# Side-chain replacements in an antibody Fv modelled against RelE

The starting design was an antibody Fv directed at the bacterial addiction module toxin RelE. Every structure and change in binding described here was computed, not measured.

Target: MRLRIKKSAKKELLSIDADDAFFAVIRVILALAEEPRPRGYDKVEGREGHFRVWAGRDYRVIYSIDTENREVIIEGVRKKDKKTYK

Starting design: VH: QVQLVQSGAEVKKPGASVKVSCKASGYTFDDFIFHWVRQAPGQGLEWMGRILPVLGFTKYAPRLQDRVTMTRDTSTSTVYMELSSLRSEDTAVYYCARTNVMEEDQRYVWGQGTTVTVSS VL: DVVMTQSPLSLPVTLGQPASISCKSSQSLLSSSRNYMLNWFQQRPGQSPRRLIYKASNRASGVPDRFSGSGSGTDFTLKISRVEAEDVGVYYCMQNVNYPYTFGQGTRLEIK

Predicted structure:
């Protein structure tokens, strides 16, 4: 499938300072083009047609699948912060 | 066998621009990252930047970022490096090199180099 | 920028004898994945460079086992157990933990 990345997701991805984290995220994004429903993918609650996967230790890739145009659309790259409410 | 073929030698005047091509043959373009590295006569290696062609993402050395542009043409499996406002200190051999993003621990594959001479 | 300092800059060696090249960085090369992102490249006369070692100690594919890398933090070493004629050239360390990637000055290996 083709890859498309939204402007906001590109900005988030390009803001990753650690080189190994950046390429860990890139590897996941490239793999989604070959298999958009990889092991460990998940649906995003409250957002129909949106999915997420882990990338590296601290990041999630949010994406959607356009089956008609055979595209994987990268919607976001989010750093998962440690939650503090206990 | 993986090969990178670069464009031929160039002679330029100060203030001009140069665009060097690097064509990848015999494999897919999508999983590679391409680096540009230059070497002034009798001197060491300087990393200039890199491009991820599948997404068009670039990162440039800060010292060069105002003068360097890296682009790609996926239909011809070719990456380009353009350097503007040339100075005599830009005289160097310019190398492209690639790694596989999915197999980042593999050997770099290098082009043959392109000599760029900047003289009045 | 991370400064990479090699020593010696010139290394004459007798065929069959060991050689050792030091590379020191101005800051730790430890990545967030806990790898030391230090590479060694060889450039034979008139040729493009090739990578010998990645992540401080791993030989790249096709590199003879007489080449080995070691080190941690800011101090790294490339060793050649028995120098052969084809080992003549310039050796560069390079860090790829931070942008811009930076090389050492090079060490010229010669046969005495």
């Amino acid at each position: 499938m083709r890859l498309r990345i939204k402007k906001s997701a590109k900005k988030e991805l390009l803001s990753i300072d650690a080189d190994d984290a950046f390429f860990a995220v890139i590897r996941v994004i490239l793999a989604l083009a070959e298999e958009p429903r990889p092991r460990g993918y998940d649906k995003v609650e409250g957002r129909e047609g949106h999915f997420r996967v882990w990338a590296g230790r601290d990041y999630r890739v949010i994406y959607s699948i356009d089956t008609e145009n055979r595209e994987v659309i990268i919607e976001g790259v989010r750093k998962k912060d440690k939650k503090t409410y206990k | 066998q993986v090969q990178l073929v670069q464009s031929g030698a160039e002679v330029k005047k100060p203030g001009a621009s140069v665009k060097v091509s690097c064509k990848a043959s015999g494999y897919t373009f999508d999983d590679f990252i391409f680096h540009w590295v230059r070497q002034a006569p009798g001197q060491g290696l300087e990393w200039m930047g890199r491009i991820l062609p599948v997404l068009g993402f670039t990162k440039y050395a800060p010292r060069l970022q105002d003068r360097v542009t890296m682009t790609r043409d996926t239909s011809t499996s070719t990456v380009y490096m353009e350097l503007s406002s040339l100075r005599s200190e830009d005289t160097a051999v310019y190398y492209c090199a690639r790694t596989n993003v999915m197999e980042e621990d593999q050997r770099y594959v290098w082009g043959q180099g392109t000599t760029v001479t900047v003289s009045s | 920028d991370v400064v990479m300092t090699q020593s010696p800059l010139s290394l004459p060696v007798t065929l069959g004898q060991p050689a050792s090249i030091s590379c020191k960085s101005s800051q730790s090369l430890l990545s967030s994945s806990r790898n030391y992102m230090l590479n060694w490249f060889q450039q034979r006369p008139g040729q493009s460079p090739r990578r010998l070692i990645y992540k401080a100690s791993n030989r790249a594919s096709g590199v003879p086992d007489r080449f080995s890398g070691s080190g941690s933090g800011t101090d790294f070493t490339l060793k050649i157990s028995r120098v052969e004629a084809e080992d003549v050239g310039v050796y560069y360390c390079m860090q790829n933990v931070n942008y811009p990637y930076t090389f050492g000055q090079g060490t010229r290996l010669e046969i005495k």

Numbering runs sequentially along each chain. Binder residues are marked HC (heavy chain) or LC (light chain), and unmarked residues are the target's.

The starting HC covered a hydrophobic surface. HC F57 lay against I5, K10, L13, L14 and I26, while HC I33, HC R50 and HC L52 together covered F22, F23 and I26. The third HC loop engaged R27 and L30. The LC met an acidic patch, hydrogen bonding to D20 through LC S31, LC S32 and LC S33, and to D19 through LC Y99 and LC Y101.

## Step 1: HC R50Y and HC F57W

These replacements left computed binding about the same, and the starting design was kept. HC Y50 held F23 but lost F22, while HC W57 kept I5, K10 and L13 but lost L14 and I26. The new rings reached nothing extra.

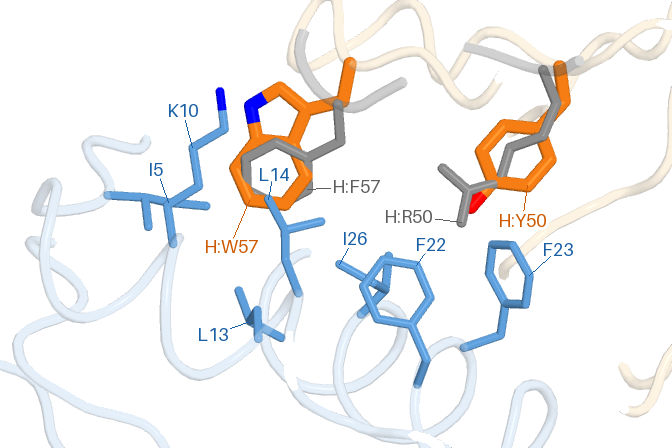
HC F57W and HC R50Y near I5, L13, F22 and F23, with old side chains gray, new ones orange and target residues blue. Only one of the repeated predictions is pictured each time, with dashes for its possible hydrogen bonds; the text counts only contacts that most of the models share.

## Step 2: LC S32G and LC V97N

Computed binding went up, making this the best design so far. LC G32 gave up the serine's hydrogen bonds to D20, while LC N97 formed a backbone-to-backbone hydrogen bond with A18. The Fv shifted, bringing HC I33 onto F22, HC K59 to the L14 backbone and LC R34 against R57. Glycine's flexibility may have allowed a better fit, though neither replacement was tested alone.

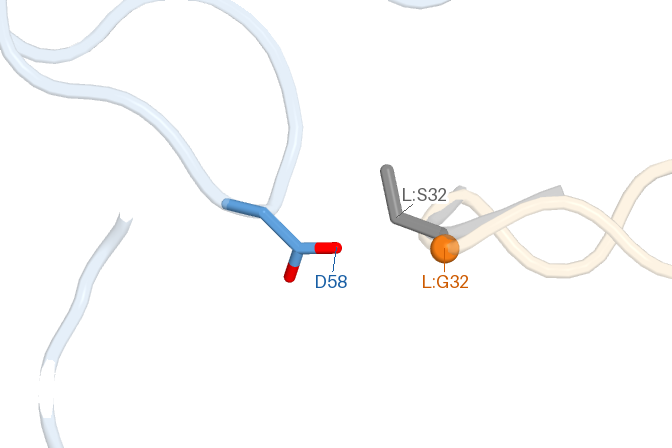
LC S32G near D58, with the old binder laid onto the new pose.

## Step 3: HC R50E and LC Y101F

The pair was expected to hurt and was dropped. HC R50 had formed a salt bridge with D19 in the shifted pose, and glutamate put a like charge there instead. LC F101 still touched D19 but, lacking the hydroxyl, lost hydrogen bonds to it and to the D17 backbone.

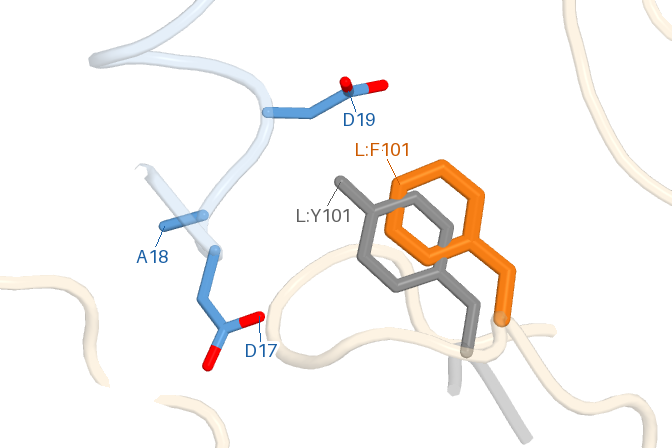
LC Y101F beside D17, A18 and D19.

## Step 4: LC N35H and LC M37D

By the model, this variant was far less likely to bind, and it was discarded. LC N35 had hydrogen bonded to D20, and LC M37 had rested against D19 and D20. The variant could not be placed reliably, so repulsion between the new aspartate and those acids is only a plausible explanation.

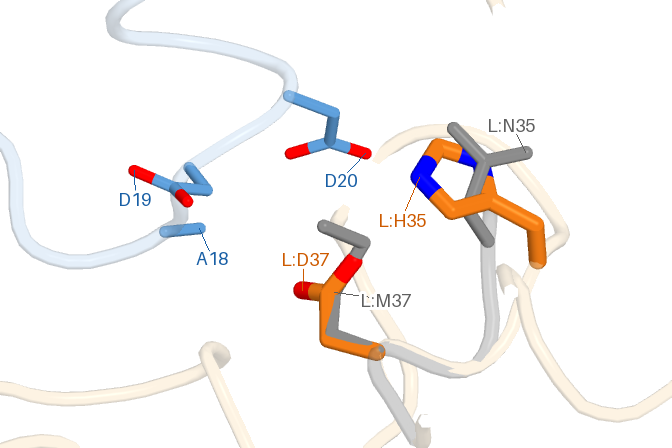
LC M37D and LC N35H near A18, D19 and D20, with the variant laid onto the earlier design's pose.

## Step 5: HC M102Y and HC Y108K

Computed binding hardly moved, and neither replacement was kept. HC Y102 lay against R27 as methionine had. HC Y108 had only grazed D19, and lysine found no lasting contact despite its complementary charge.

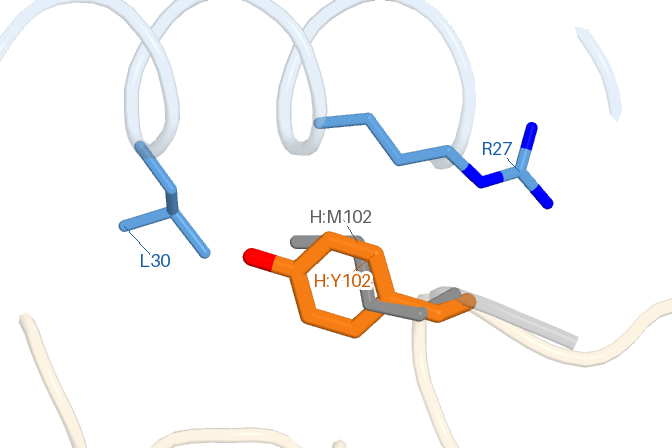
HC M102Y beside R27 and L30.

## Step 6: HC Q106Y and LC N96Y

The two tyrosines lowered computed binding and were not retained. HC position 106 had no stable target contact before or after. LC N96 had held D19 through backbone and side-chain hydrogen bonds, whereas tyrosine only brushed it, perhaps being too bulky. The bond from HC K59 to L14 also disappeared.

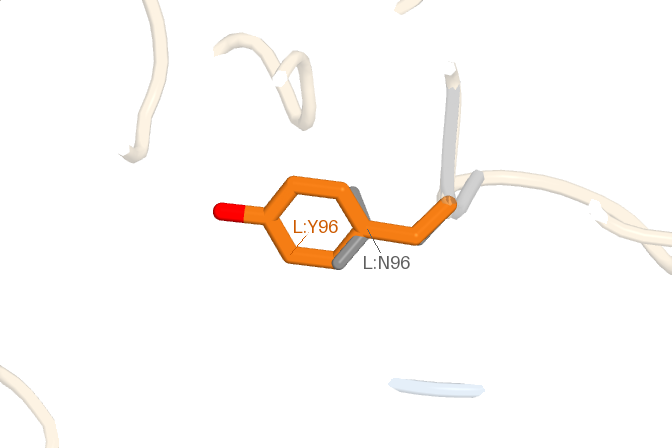
LC N96Y, with the old binder laid onto the new pose.

## Step 7: HC M102L and LC M37L

Exchanging both methionines for leucine was expected to make little difference, so the best design so far stood. HC L102 drew back from R27, and LC L37 traded D19 for A18 while keeping D20. Both sites appeared to tolerate another aliphatic side chain.

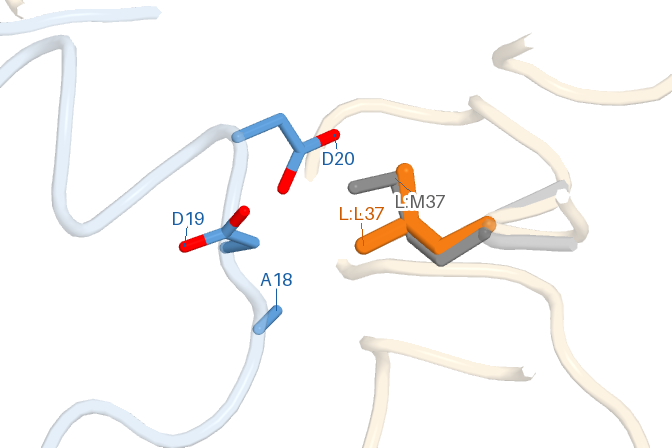
LC M37L beside A18, D19 and D20.

## Step 8: HC L52I and LC S31R

Computed binding fell sharply, and the pair was dropped. HC I52 contacted F22 and F23 instead of I26. LC R31 lay against D20 without the serine's hydrogen bond, and the pose shifted, breaking the salt bridge from HC R50 to D19. Either altered branching or arginine's length could have disturbed the fit.

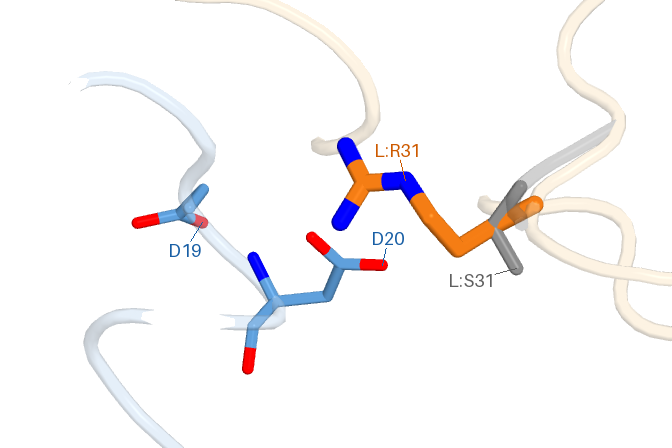
LC S31R near D19 and D20, with the old binder laid onto the new pose.

## Step 9: LC S33R and LC R34S

The model found this variant about as likely to bind, and it was not adopted. LC S34 lost contact with R57, while LC R33 reached R57 and K82. Moving the arginine thus preserved both the contact with R57 and the closeness of like charges.

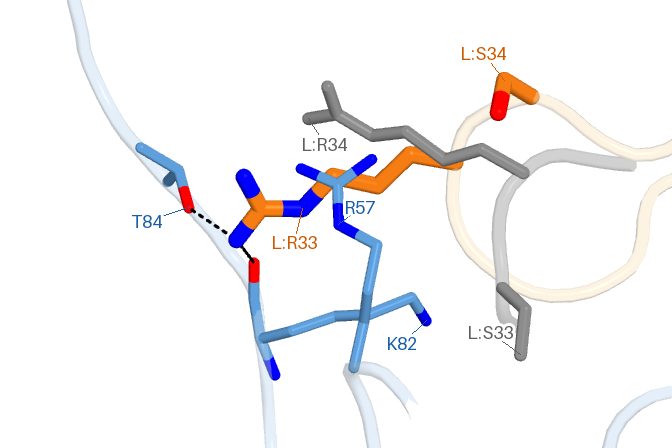
LC S33R and LC R34S near R57, K82 and T84, with the old binder laid onto the new pose.

## Step 10: HC L52N and LC G32A

These replacements were expected to hurt greatly and were rejected. No dependable pose emerged. Asparagine put a polar group where HC L52 had met the hydrophobic I26, and alanine may have restricted the LC loop near R57 and D58. Their effects could not be separated.

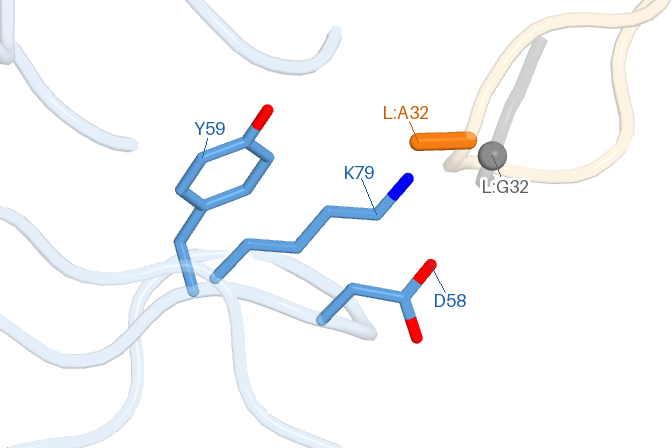
LC G32A near D58, Y59 and K79.

## Step 11: HC F57E and LC Y99H

Computed binding went down, so neither was carried forward. HC E57 gained a salt bridge with K10 but lost I5 and L13, and LC H99 added a hydrogen bond to D17. Elsewhere, HC K59 lost its bond to L14 and HC M102 left R27. The new polar contacts apparently could not repay these losses.

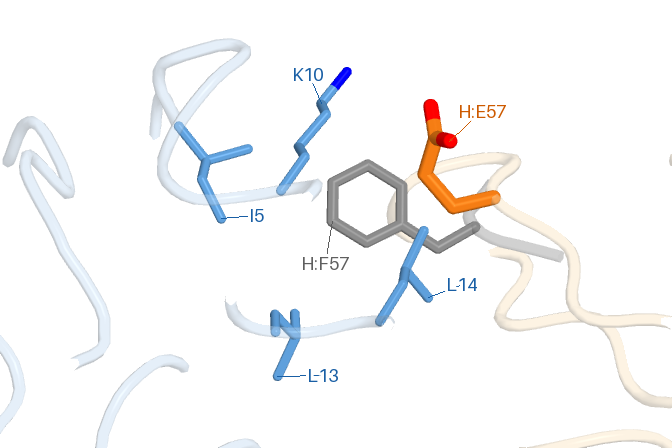
HC F57E among I5, K10, L13 and L14.

## Step 12: HC I33W and LC M37Y

With these larger residues the Fv was much less likely to bind, by the model, and both were discarded. HC W33 added I26 to its contacts with F22 and F23, but LC Y37 left D19 and scarcely reached D20. The pose shifted, and HC L55 and HC F57 came off I5, suggesting that the bulk displaced neighboring contacts.

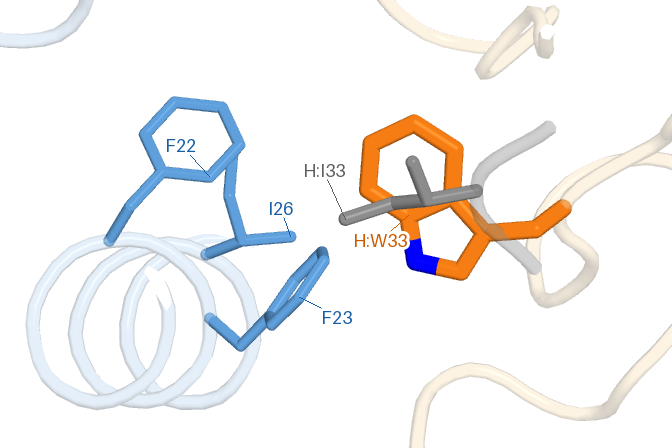
HC I33W beside F22, F23 and I26.

## Step 13: HC T99V and HC E103S

This pair was expected to help and became part of the best design so far. HC V99 lay against F23 as threonine had, and HC position 103 stayed at the fringe of R27. The contacts did not explain the gain, although a methyl in place of a hydroxyl may suit the F23 ring.

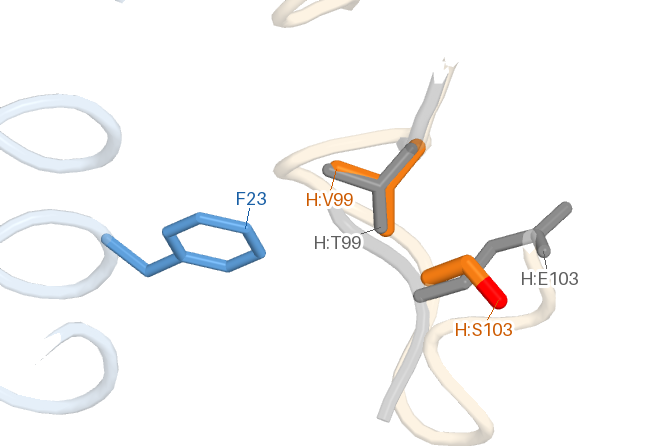
HC T99V and HC E103S, shown with F23.

## Step 14: HC R50Y and LC N96D

Computed binding dropped, and the variant was set aside. HC Y50 met F23 instead of F22, LC D96 lost the hydrogen bonds to D19, and the pose shifted. HC R50Y had been tolerated in step 1, though in a different setting, so an acid facing D19 seemed the likelier cause.

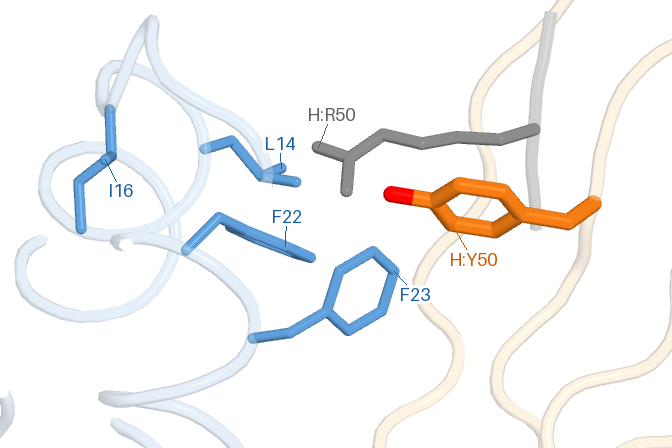
HC R50Y near L14, I16, F22 and F23.

## Step 15: HC M102D and LC N96H

The model rated this variant less likely to bind, and it was not kept. LC H96 preserved the asparagine's contacts with D19. HC D102 lost L30 and only skimmed R27, forming no salt bridge. Lost nonpolar contact may explain the decline, though a cost from histidine could not be excluded.

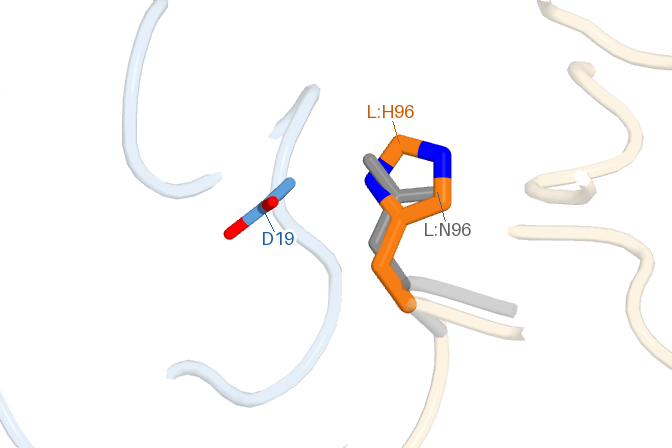
LC N96H beside D19.

## Step 16: LC R34G and LC Y101F

Computed binding held roughly steady, leaving the best design so far unchanged. LC G34 largely withdrew from R57, and LC F101 again lost its hydrogen bonds to D17 and D19. The hydroxyl therefore looked dispensable, which pointed toward HC R50E as the main problem in step 3.

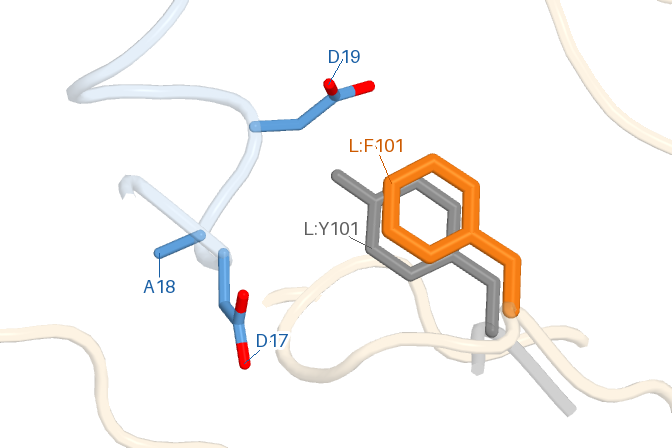
LC Y101F near D17, A18 and D19.

## Step 17: HC D31L and LC N97H

A large fall in computed binding ruled out this pair. HC D31 had only grazed L30, and leucine made no lasting contact. LC H97 lost the backbone hydrogen bond to A18, perhaps because its ring fitted poorly. HC I33 also left F22, and a new salt bridge from HC E104 to R27 apparently did not compensate.

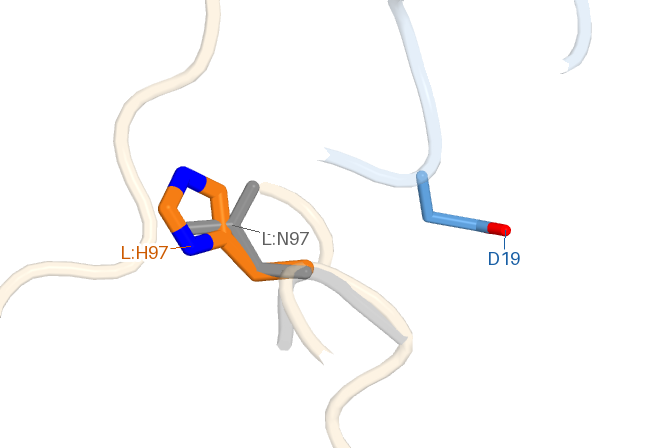
LC N97H near D19, with the old binder laid onto the new pose.

## Step 18: HC L55F and HC T58A

The Fv became more likely to bind, by the model, and both replacements were kept. HC L55 had contacted I5, whereas phenylalanine also reached L3 and I29. HC position 58 remained marginal to L14. HC R50 gained a hydrogen bond to the I16 backbone, while HC I33 left F23, and LC Y99 and LC Y101 lost bonds to D17 and D19, respectively. Wider hydrophobic coverage is a plausible explanation, though HC L55F was not tested alone.

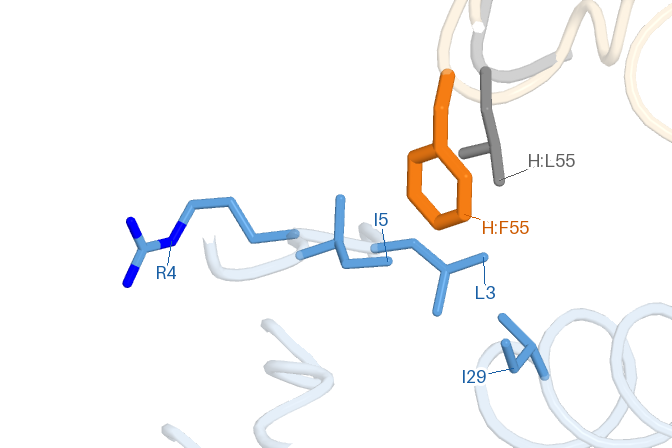
HC L55F beside L3, R4, I5 and I29.

## The final design and what the predictions favor

The best design overall came from step 18 and carried LC S32G, LC V97N, HC T99V, HC E103S, HC L55F and HC T58A. By the model, it was far more likely to bind than the start, and its interface was predicted with confidence.

Final design: VH: QVQLVQSGAEVKKPGASVKVSCKASGYTFDDFIFHWVRQAPGQGLEWMGRILPVFGFAKYAPRLQDRVTMTRDTSTSTVYMELSSLRSEDTAVYYCARVNVMSEDQRYVWGQGTTVTVSS VL: DVVMTQSPLSLPVTLGQPASISCKSSQSLLSGSRNYMLNWFQQRPGQSPRRLIYKASNRASGVPDRFSGSGSGTDFTLKISRVEAEDVGVYYCMQNNNYPYTFGQGTRLEIK

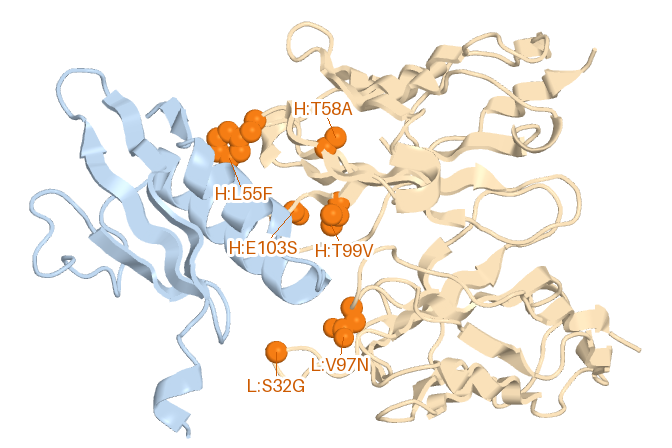
The final complex, with the target pale blue, the binder pale orange and side chains that differ from the start as orange spheres.

The predictions favor hydrophobic HC side chains over RelE's helices and adjoining strand. Aromatic HC F55 and HC F57 together cover L3, I5, L13, L14 and I29. Aliphatic residues at HC positions 33, 52, 54, 99, 101 and 102 cover the helix face from F22 to A31. Basic HC R50 and HC K59 bond to the target backbone nearby, and the lysine also pairs with D17.

Along D17 to D20, the predictions favor compact, neutral hydrogen-bonding residues: LC S31 and LC N35 for D20, LC N96 for D19 and LC N97 for the A18 backbone. These go with glycine at LC position 32 and methionine or leucine at LC position 37.

The cautions are inferences, since replacements came in pairs. The predictions disfavor acids facing D19 and D20, polar or charged substitutes such as HC N52, HC E57 and HC D102 on the hydrophobic surface, and added bulk at HC position 33 or LC positions 31, 37, 96 and 97.